# Antibody side chains against a nucleotidyl transferase domain

The target is a polymerase nucleotidyl transferase domain-containing protein from Chroococcales: MKNLEEIKAILGQVKSLVKEKYHVSELGIFGDYVKGEVQENSQVNILIDYTEPPSLLDLVDLEYYLSDLLKVKADVISKNGLKGKRRERILSEIIYV

The starting antibody Fv, with VH and VL each numbered sequentially: VH: QVQLQESGPGLVKPSETLSLTCTVSGFSVYSGFWHWVRQAPGKGLEWLGVIAHDGLKEYNTPFTSRLTISVDTSKNQFSLKLSSVTAADTAVYYCARQEWRYLDHWGQGTLVTVSS VL: EIVLTQSPDFQSVTPKEKVTITCRASQSVGSYLHWYQQKPDQSPKLLIKHASESASGIPSRFSGSGSGTDFTLTINSLEAEDAATYYCQQSYYSPLTFGQGTKLEIK

Predicted structure:
Amino acid sequence: MKNLEEIKAILGQVKSLVKEKYHVSELGIFGDYVKGEVQENSQVNILIDYTEPPSLLDLVDLEYYLSDLLKVKADVISKNGLKGKRRERILSEIIYV
Amino acid sequence: QVQLQESGPGLVKPSETLSLTCTVSGFSVYSGFWHWVRQAPGKGLEWLGVIAHDGLKEYNTPFTSRLTISVDTSKNQFSLKLSSVTAADTAVYYCARQEWRYLDHWGQGTLVTVSS
Amino acid sequence: EIVLTQSPDFQSVTPKEKVTITCRASQSVGSYLHWYQQKPDQSPKLLIKHASESASGIPSRFSGSGSGTDFTLTINSLEAEDAATYYCQQSYYSPLTFGQGTKLEIK
């Protein structure tokens, strides 16, 4: 089971590709892996921001690419979609890559 | 482990708004891609649209002016509203979850009849 | 919009026979073509994903093949419980589209 530092390292290696291909401006990790609460079925929660809104198929492809790369289910969430207390909580724990 | 359950009125009058809710258990509705699909009696499956966790959504072209899909993260639900319904909108409505690029979990479906 | 055309629309079949259902896409969808089974009064159930990969818990008598525009679902040695309607579905282009369905009945 990968830890947070291993996930950061892997995402760091592909950061430029992800930014260029998917028009992503920011890439961060949050949730169970950051809080040290990883369980057998935990997903890697990834926050993105973008320069242009991706299509839903682009988001699906990005999730698949990152999940395959990490060998763990990645769940990609847009920063623009975060509202209220949920936004505050996630941004307070985010670790940018 | 993911379960989806459609709910809403089974009868809607013409010209009114059809409103359905899908309650999701076993998974967070905030994470994932959530679809509505319908099937008129004796007919095939018709994709209506999808909503993603951040409110990004796509609707099938014939429905762009009448359809609204929304998410309520506090209740772990997503919803369908179809305005100005006619008898042609009578169908079984399914909610479904997308795994990667296919629909791997489906609700039981709920029949909505549009009739005076 | 991608039109998926299934063949045949209907087939009456004898148990133990091999059944072949085809799906033709109006333009290439790569391998993003999936097959669903729908028994009477039930919701669709995923059978084959990505043209040829069996979904979890699907009997080995179901197999899929093809890529691009031409796809096939094969049922080797049909069983009585396989009486259902079968749909192909593409997810390469939005909007997602389904084939018109192929109904199998047992003689």

All structures and changes in binding described here come from computation, not from experiment.

## VL Ser94 and the second and third VH loops

The starting design is the first template, the best design so far against which each variant is judged. Round 1 changes VL Ser94 to Gly, removing a side chain that grazes target Leu57. If tested, this replacement should come out behind the template. The variant cannot be placed reliably on the target; glycine may make the loop too flexible.

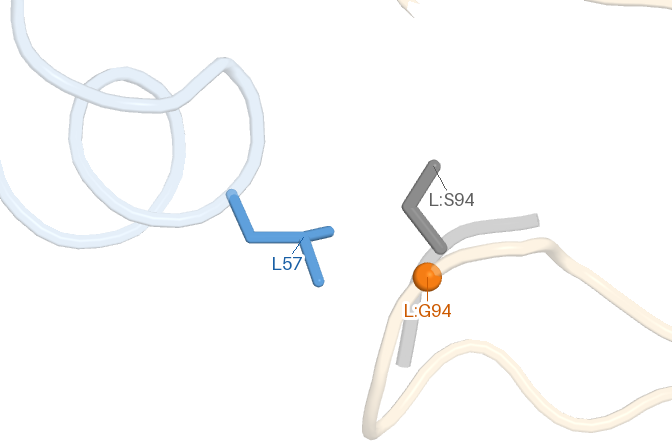
VL Ser94 to Gly beside target Leu57, with the old side chain gray, the new one orange and target residues blue. Only one of the repeated predictions is pictured each time, with dashes for its possible hydrogen bonds; the text follows the consensus of the predictions, so the two can differ.

Round 2 changes VH Asp54 to Ser, where the aspartate rests against target Ser78 and Gly81. In a word, the prediction is worse. No dependable structure emerges, but the shorter, uncharged serine may fill this site less well.

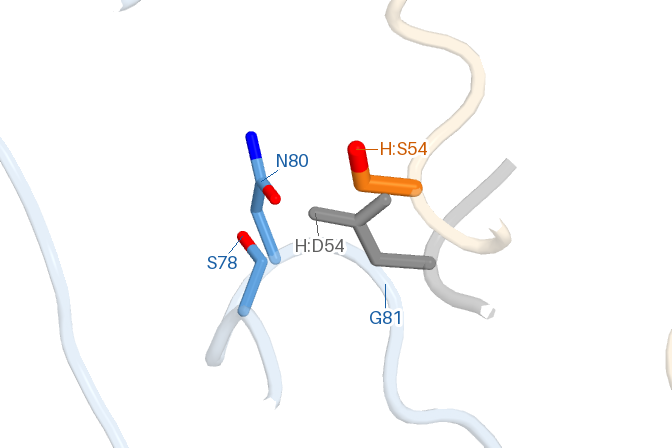
VH Asp54 to Ser with target Ser78, Asn80 and Gly81.

Round 3 changes VH Trp100 to Tyr, exchanging the ring that lies against target Tyr64. The variant behaves in the model as a binder equivalent to the template, which stays in place. Tyrosine keeps that contact and also reaches target Lys73, suggesting that either aromatic ring can serve.

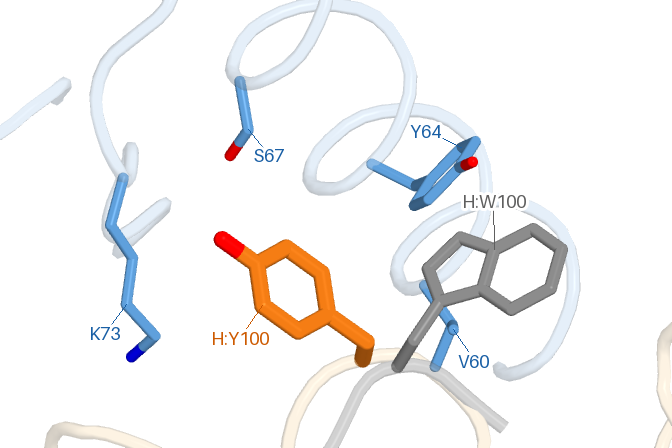
VH Trp100 to Tyr with target Val60, Tyr64, Ser67 and Lys73.

Round 4 changes VH Gln98 to Tyr, where the glutamine only brushes target Val60. Predicted affinity seems lower than the template's. The binding arrangement is uncertain; a broad, rigid ring may be hard to accommodate here.

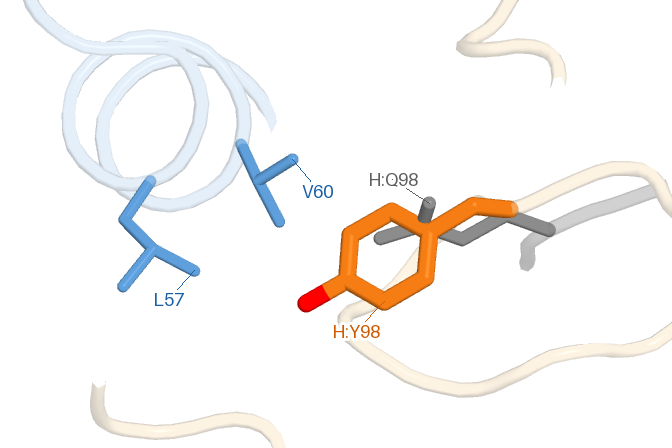
VH Gln98 to Tyr near target Leu57 and Val60.

## Across the three VH loops

Round 5 pairs VH Phe33 to Met with VH Asp54 to Tyr. The phenylalanine contacts target Leu56, Leu59, Val60 and Glu63 along a helix, while the aspartate meets target Ser78 and Gly81. In a test, the pair would be expected to trail the template. With two replacements and no trustworthy structure, neither can be singled out.

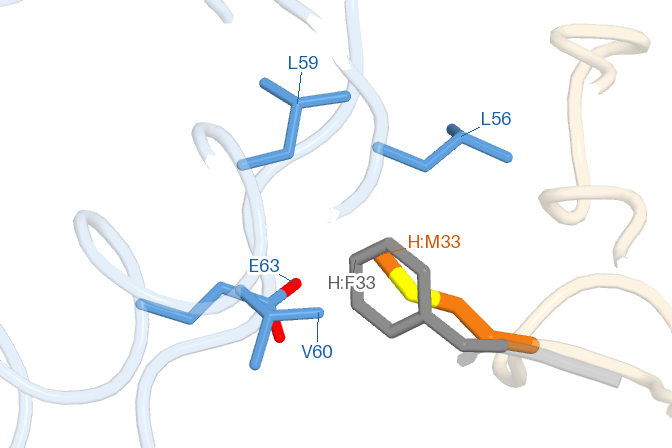
VH Phe33 to Met with target Leu56, Leu59, Val60 and Glu63.

Round 6 changes VH Trp100 to Ile, again at the contact with target Tyr64. The computed verdict, in one word, is worse. The new contacts are unclear, but since tyrosine is tolerated, a flat aromatic face probably suits this site better than a branched aliphatic chain.

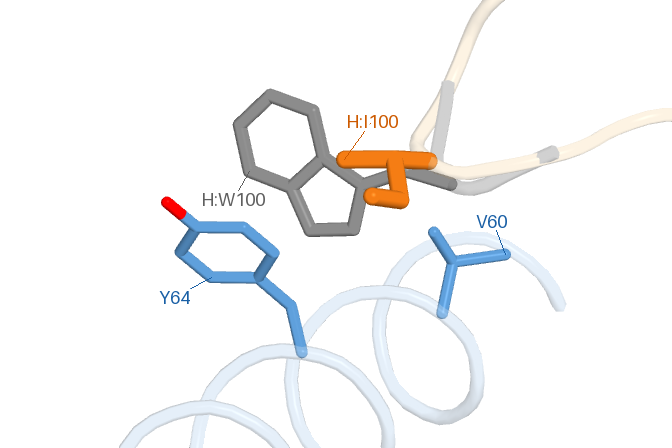
VH Trp100 to Ile, laid onto the template's pose, with target Val60 and Tyr64.

Round 7 changes VH Ser31 to Met, where the serine hydrogen bonds to target Asp75. This variant is modelled as a compromised binder. Its placement is unresolved, though methionine's inability to donate a hydrogen bond to the carboxylate may contribute.

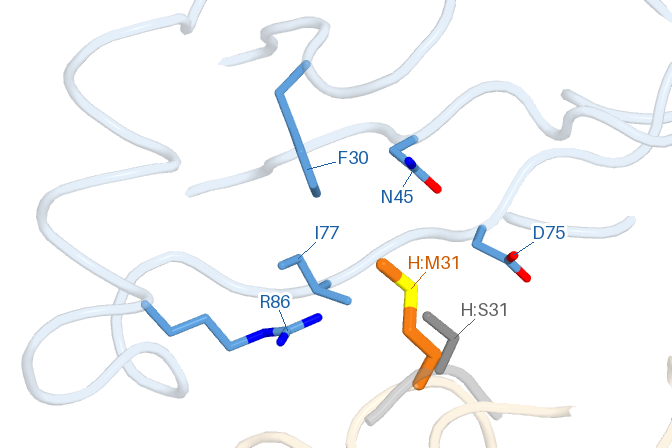
VH Ser31 to Met near target Asn45, Asp75 and Ile77.

Round 8 changes VH His53 to Asp, replacing a ring that leans on target Ile77. Computed affinity appears to fall below the template's. There is no reliable complex to inspect, but a carboxylate is costly to strip of water and is probably a poor partner for isoleucine.

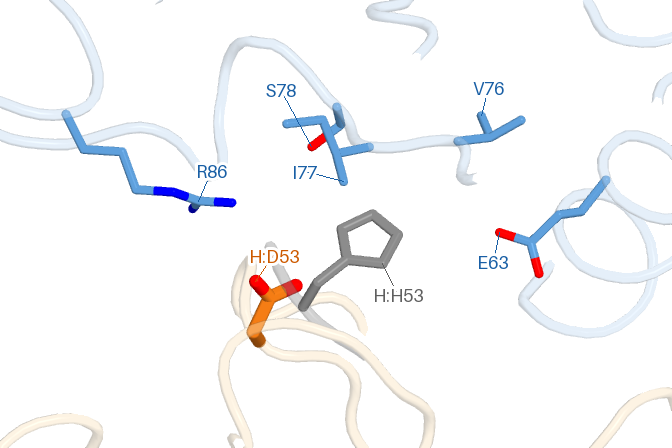
VH His53 to Asp near target Val76, Ile77 and Ser78.

Round 9 combines VH Tyr30 to Phe with VH Ser31 to Val. The tyrosine lies against target Arg86 and hydrogen bonds to it, and the serine bonds to target Asp75. If tested, the pair should come out about level with the template, so it is not kept. VH Phe30 contacts target Ile77, Leu82, Arg86 and Ile90, and VH Val31 meets target Asp75 and Ile77. Elsewhere, VH Leu56 reaches target Pro54 and VH Trp100 reaches target Lys73. Added packing may offset the lost hydrogen bonds.

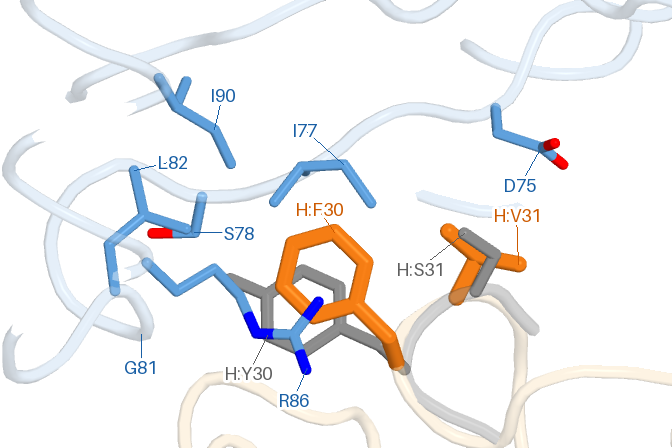
VH Tyr30 to Phe and Ser31 to Val with target Asp75, Ile77, Leu82, Arg86 and Ile90.

## The target helix around Val60

Round 10 changes VH Gln98 to Met, at the glancing contact with target Val60. Summed up in a word, the prediction is better, and this variant becomes the template. Methionine settles against the valine. Its flexible, nonpolar chain plausibly suits that surface better than a polar amide or a bulky tyrosine.

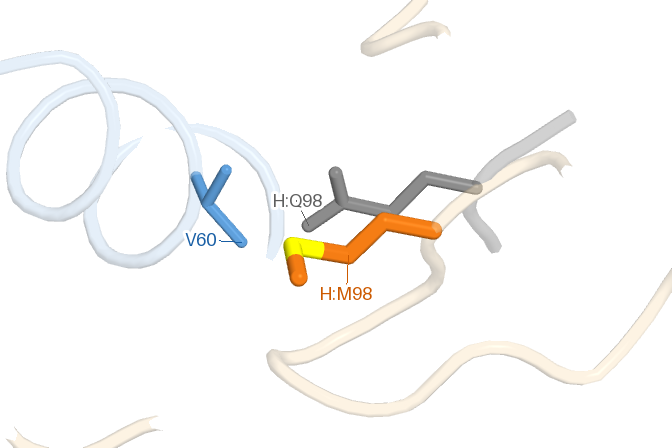
VH Gln98 to Met beside target Val60.

Round 11 changes VH Phe33 to Thr, where the ring now covers target Leu56, Leu59 and Val60. The variant behaves in the prediction as a severely compromised binder. No clear pose is found; threonine is probably too small and polar to cover this hydrophobic patch.

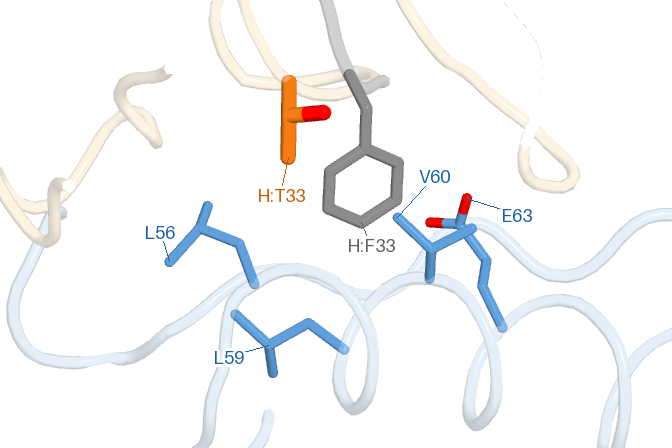
VH Phe33 to Thr with target Leu56, Leu59, Val60 and Glu63.

Round 12 joins VH Phe27 to Tyr with VH Arg101 to Asp. The phenylalanine skims target Lys73, while the arginine lies along target Leu57 and forms a salt bridge with target Asp61. Predicted affinity looks far lower than the template's. The geometry is uncertain. Swapping a salt bridge for two like charges is a plausible cause, although the pair does not isolate it.

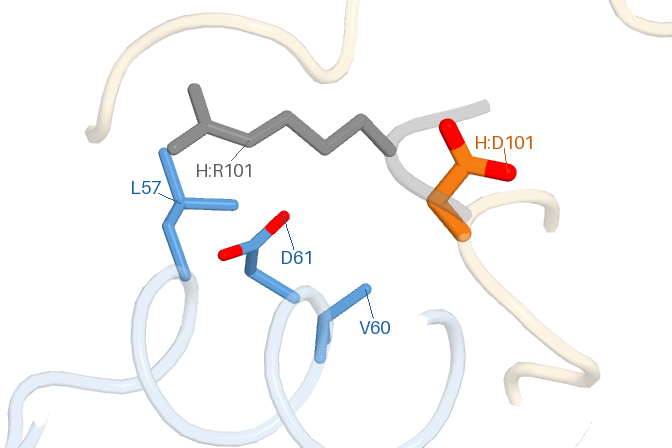
VH Arg101 to Asp with target Leu57, Val60 and Asp61.

## The third VL loop

Round 13 changes VL Tyr93 to Gln, where the tyrosine only just reaches target Leu57. If tested, this replacement should come out ahead, and it joins VH Met98 in the template. Glutamine touches the leucine just as lightly, so the contacts do not explain the gain.

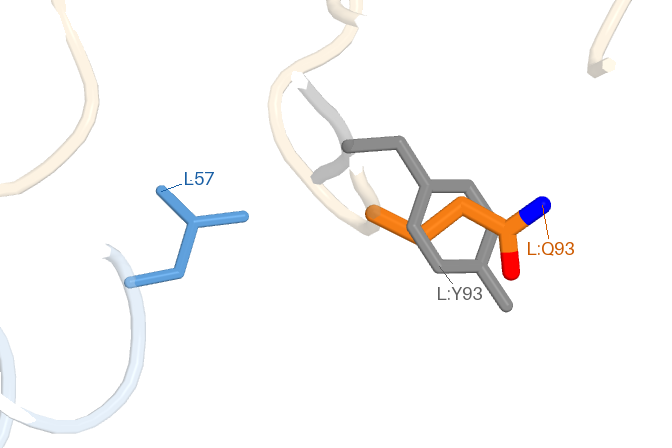
VL Tyr93 to Gln beside target Leu57.

Round 14 changes VL Leu96 to Val, where the leucine has no persistent contact with the target. The one-word forecast is worse. Valine has none either, so any cause is presumably indirect, perhaps altered packing within the antibody.

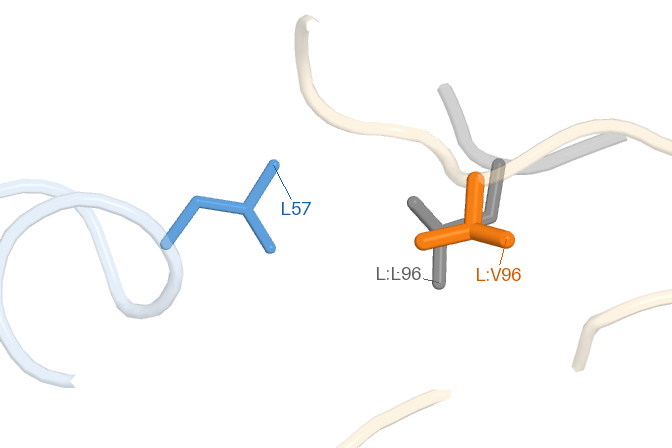
VL Leu96 to Val, shown with target Leu57.

## The first and second VH loops

Round 15 combines VH Ser31 to Arg with VH Ala52 to Leu. The serine hydrogen bonds to target Asp75, and the alanine grazes target Leu56 and Leu59. The variant is modelled as a greatly improved binder, and both replacements enter the template.

VH Arg31 lies against target Asp75, forms a salt bridge with it and hydrogen bonds to target Asn45. VH Leu52 nestles against target Leu56, while VH Trp100 loses a hydrogen bond to target Asp61. Charge pairing and fuller hydrophobic contact may both help, but their shares cannot be separated.

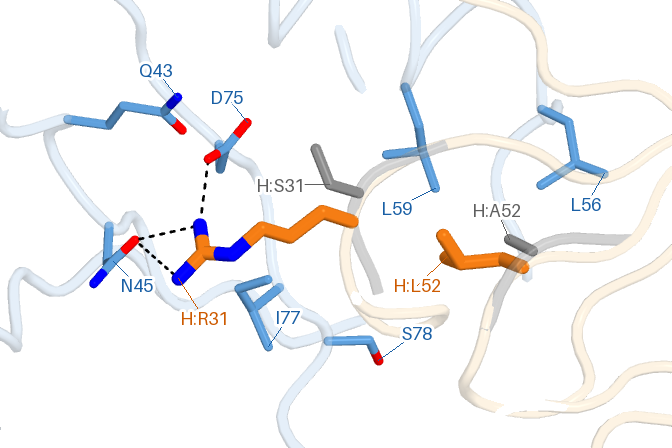
VH Ser31 to Arg and Ala52 to Leu with target Asn45, Leu56, Leu59 and Asp75.

Round 16 changes VH Phe33 to Gly, removing the ring over target Leu56, Leu59 and Val60. Modelled affinity appears far below the template's. Glycine scarcely reaches target Val60, and the antibody shifts. VH Leu52 picks up target Val60 and VH Met98 picks up target Leu57. VH Arg31 meets target Tyr64 but loses its hydrogen bond to target Asn45 and its packing against target Asp75, and VH Tyr30 leaves target Arg86. The ring thus seems to hold the surrounding contacts in register.

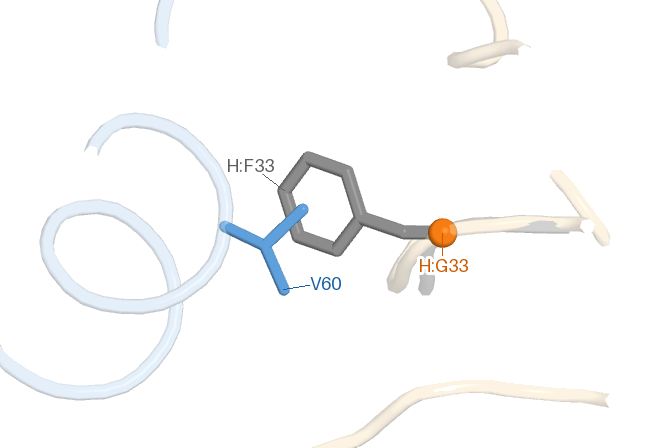
VH Phe33 to Gly near target Val60, with the old binder laid onto the new pose.

Round 17 pairs VH Tyr30 to Ser with VH Leu56 to Arg. The tyrosine rests on target Ile77, Leu82 and Arg86, and the leucine on target Pro53, Pro54 and Leu56. In a test, the pair should fall far behind the template. VH Ser30 merely brushes target Arg86, while VH Arg56 keeps only target Pro54, adding a hydrogen bond to its backbone. VH Arg31 loses its bond to target Asn45, and VH His53 loses its packing and backbone bond with target Ser78. Reduced hydrophobic contact at either site may unsettle these neighbors.

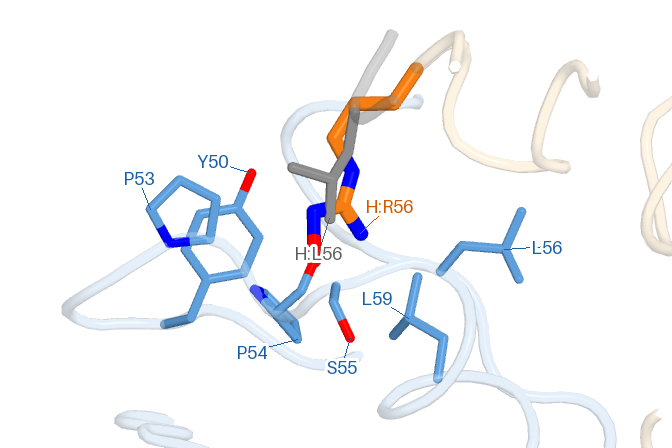
VH Leu56 to Arg with target Pro53, Pro54 and Leu56.

## The whole interface

The best design overall comes from round 15. It carries VH Ser31 to Arg, VH Ala52 to Leu, VH Gln98 to Met and VL Tyr93 to Gln. It is predicted to bind far better than the start, with a confidently modelled interface.

Its sequence: VH: QVQLQESGPGLVKPSETLSLTCTVSGFSVYRGFWHWVRQAPGKGLEWLGVILHDGLKEYNTPFTSRLTISVDTSKNQFSLKLSSVTAADTAVYYCARMEWRYLDHWGQGTLVTVSS VL: EIVLTQSPDFQSVTPKEKVTITCRASQSVGSYLHWYQQKPDQSPKLLIKHASESASGIPSRFSGSGSGTDFTLTINSLEAEDAATYYCQQSYQSPLTFGQGTKLEIK

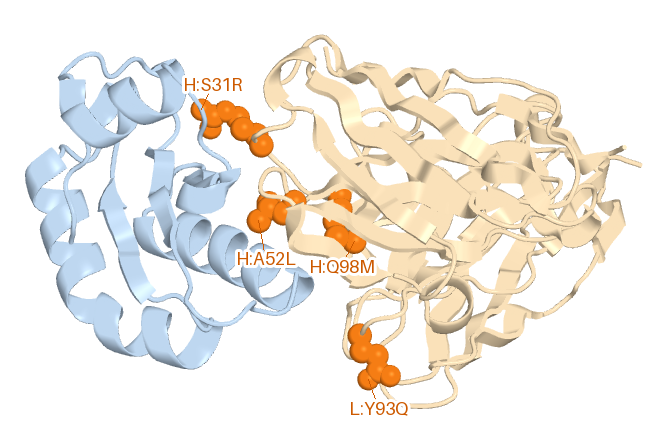
The final complex, with the target pale blue, the binder pale orange and side chains that differ from the start as orange spheres.

The predictions favor hydrophobic cover for target Leu56, Leu59 and Val60, above all from phenylalanine at VH 33, supported by flexible methionine at VH 98. They also favor leucine at VH 52 together with arginine at VH 31, which faces target Asp75. Around these, they favor an aromatic ring at VH 100 against target Tyr64, VH Arg101 opposite target Asp61, and VH His53 and Asp54 beside target Ile77 and Ser78. Paired replacements suggest keeping an aromatic at VH 30 and leucine at VH 56. In VL, Gln93, Ser94 and Leu96 are preferred despite little direct contact.

The predictions argue against shrinking VH Phe33, putting tyrosine at VH 98 or isoleucine at VH 100, and introducing aspartate at VH 53 or, probably, at VH 101.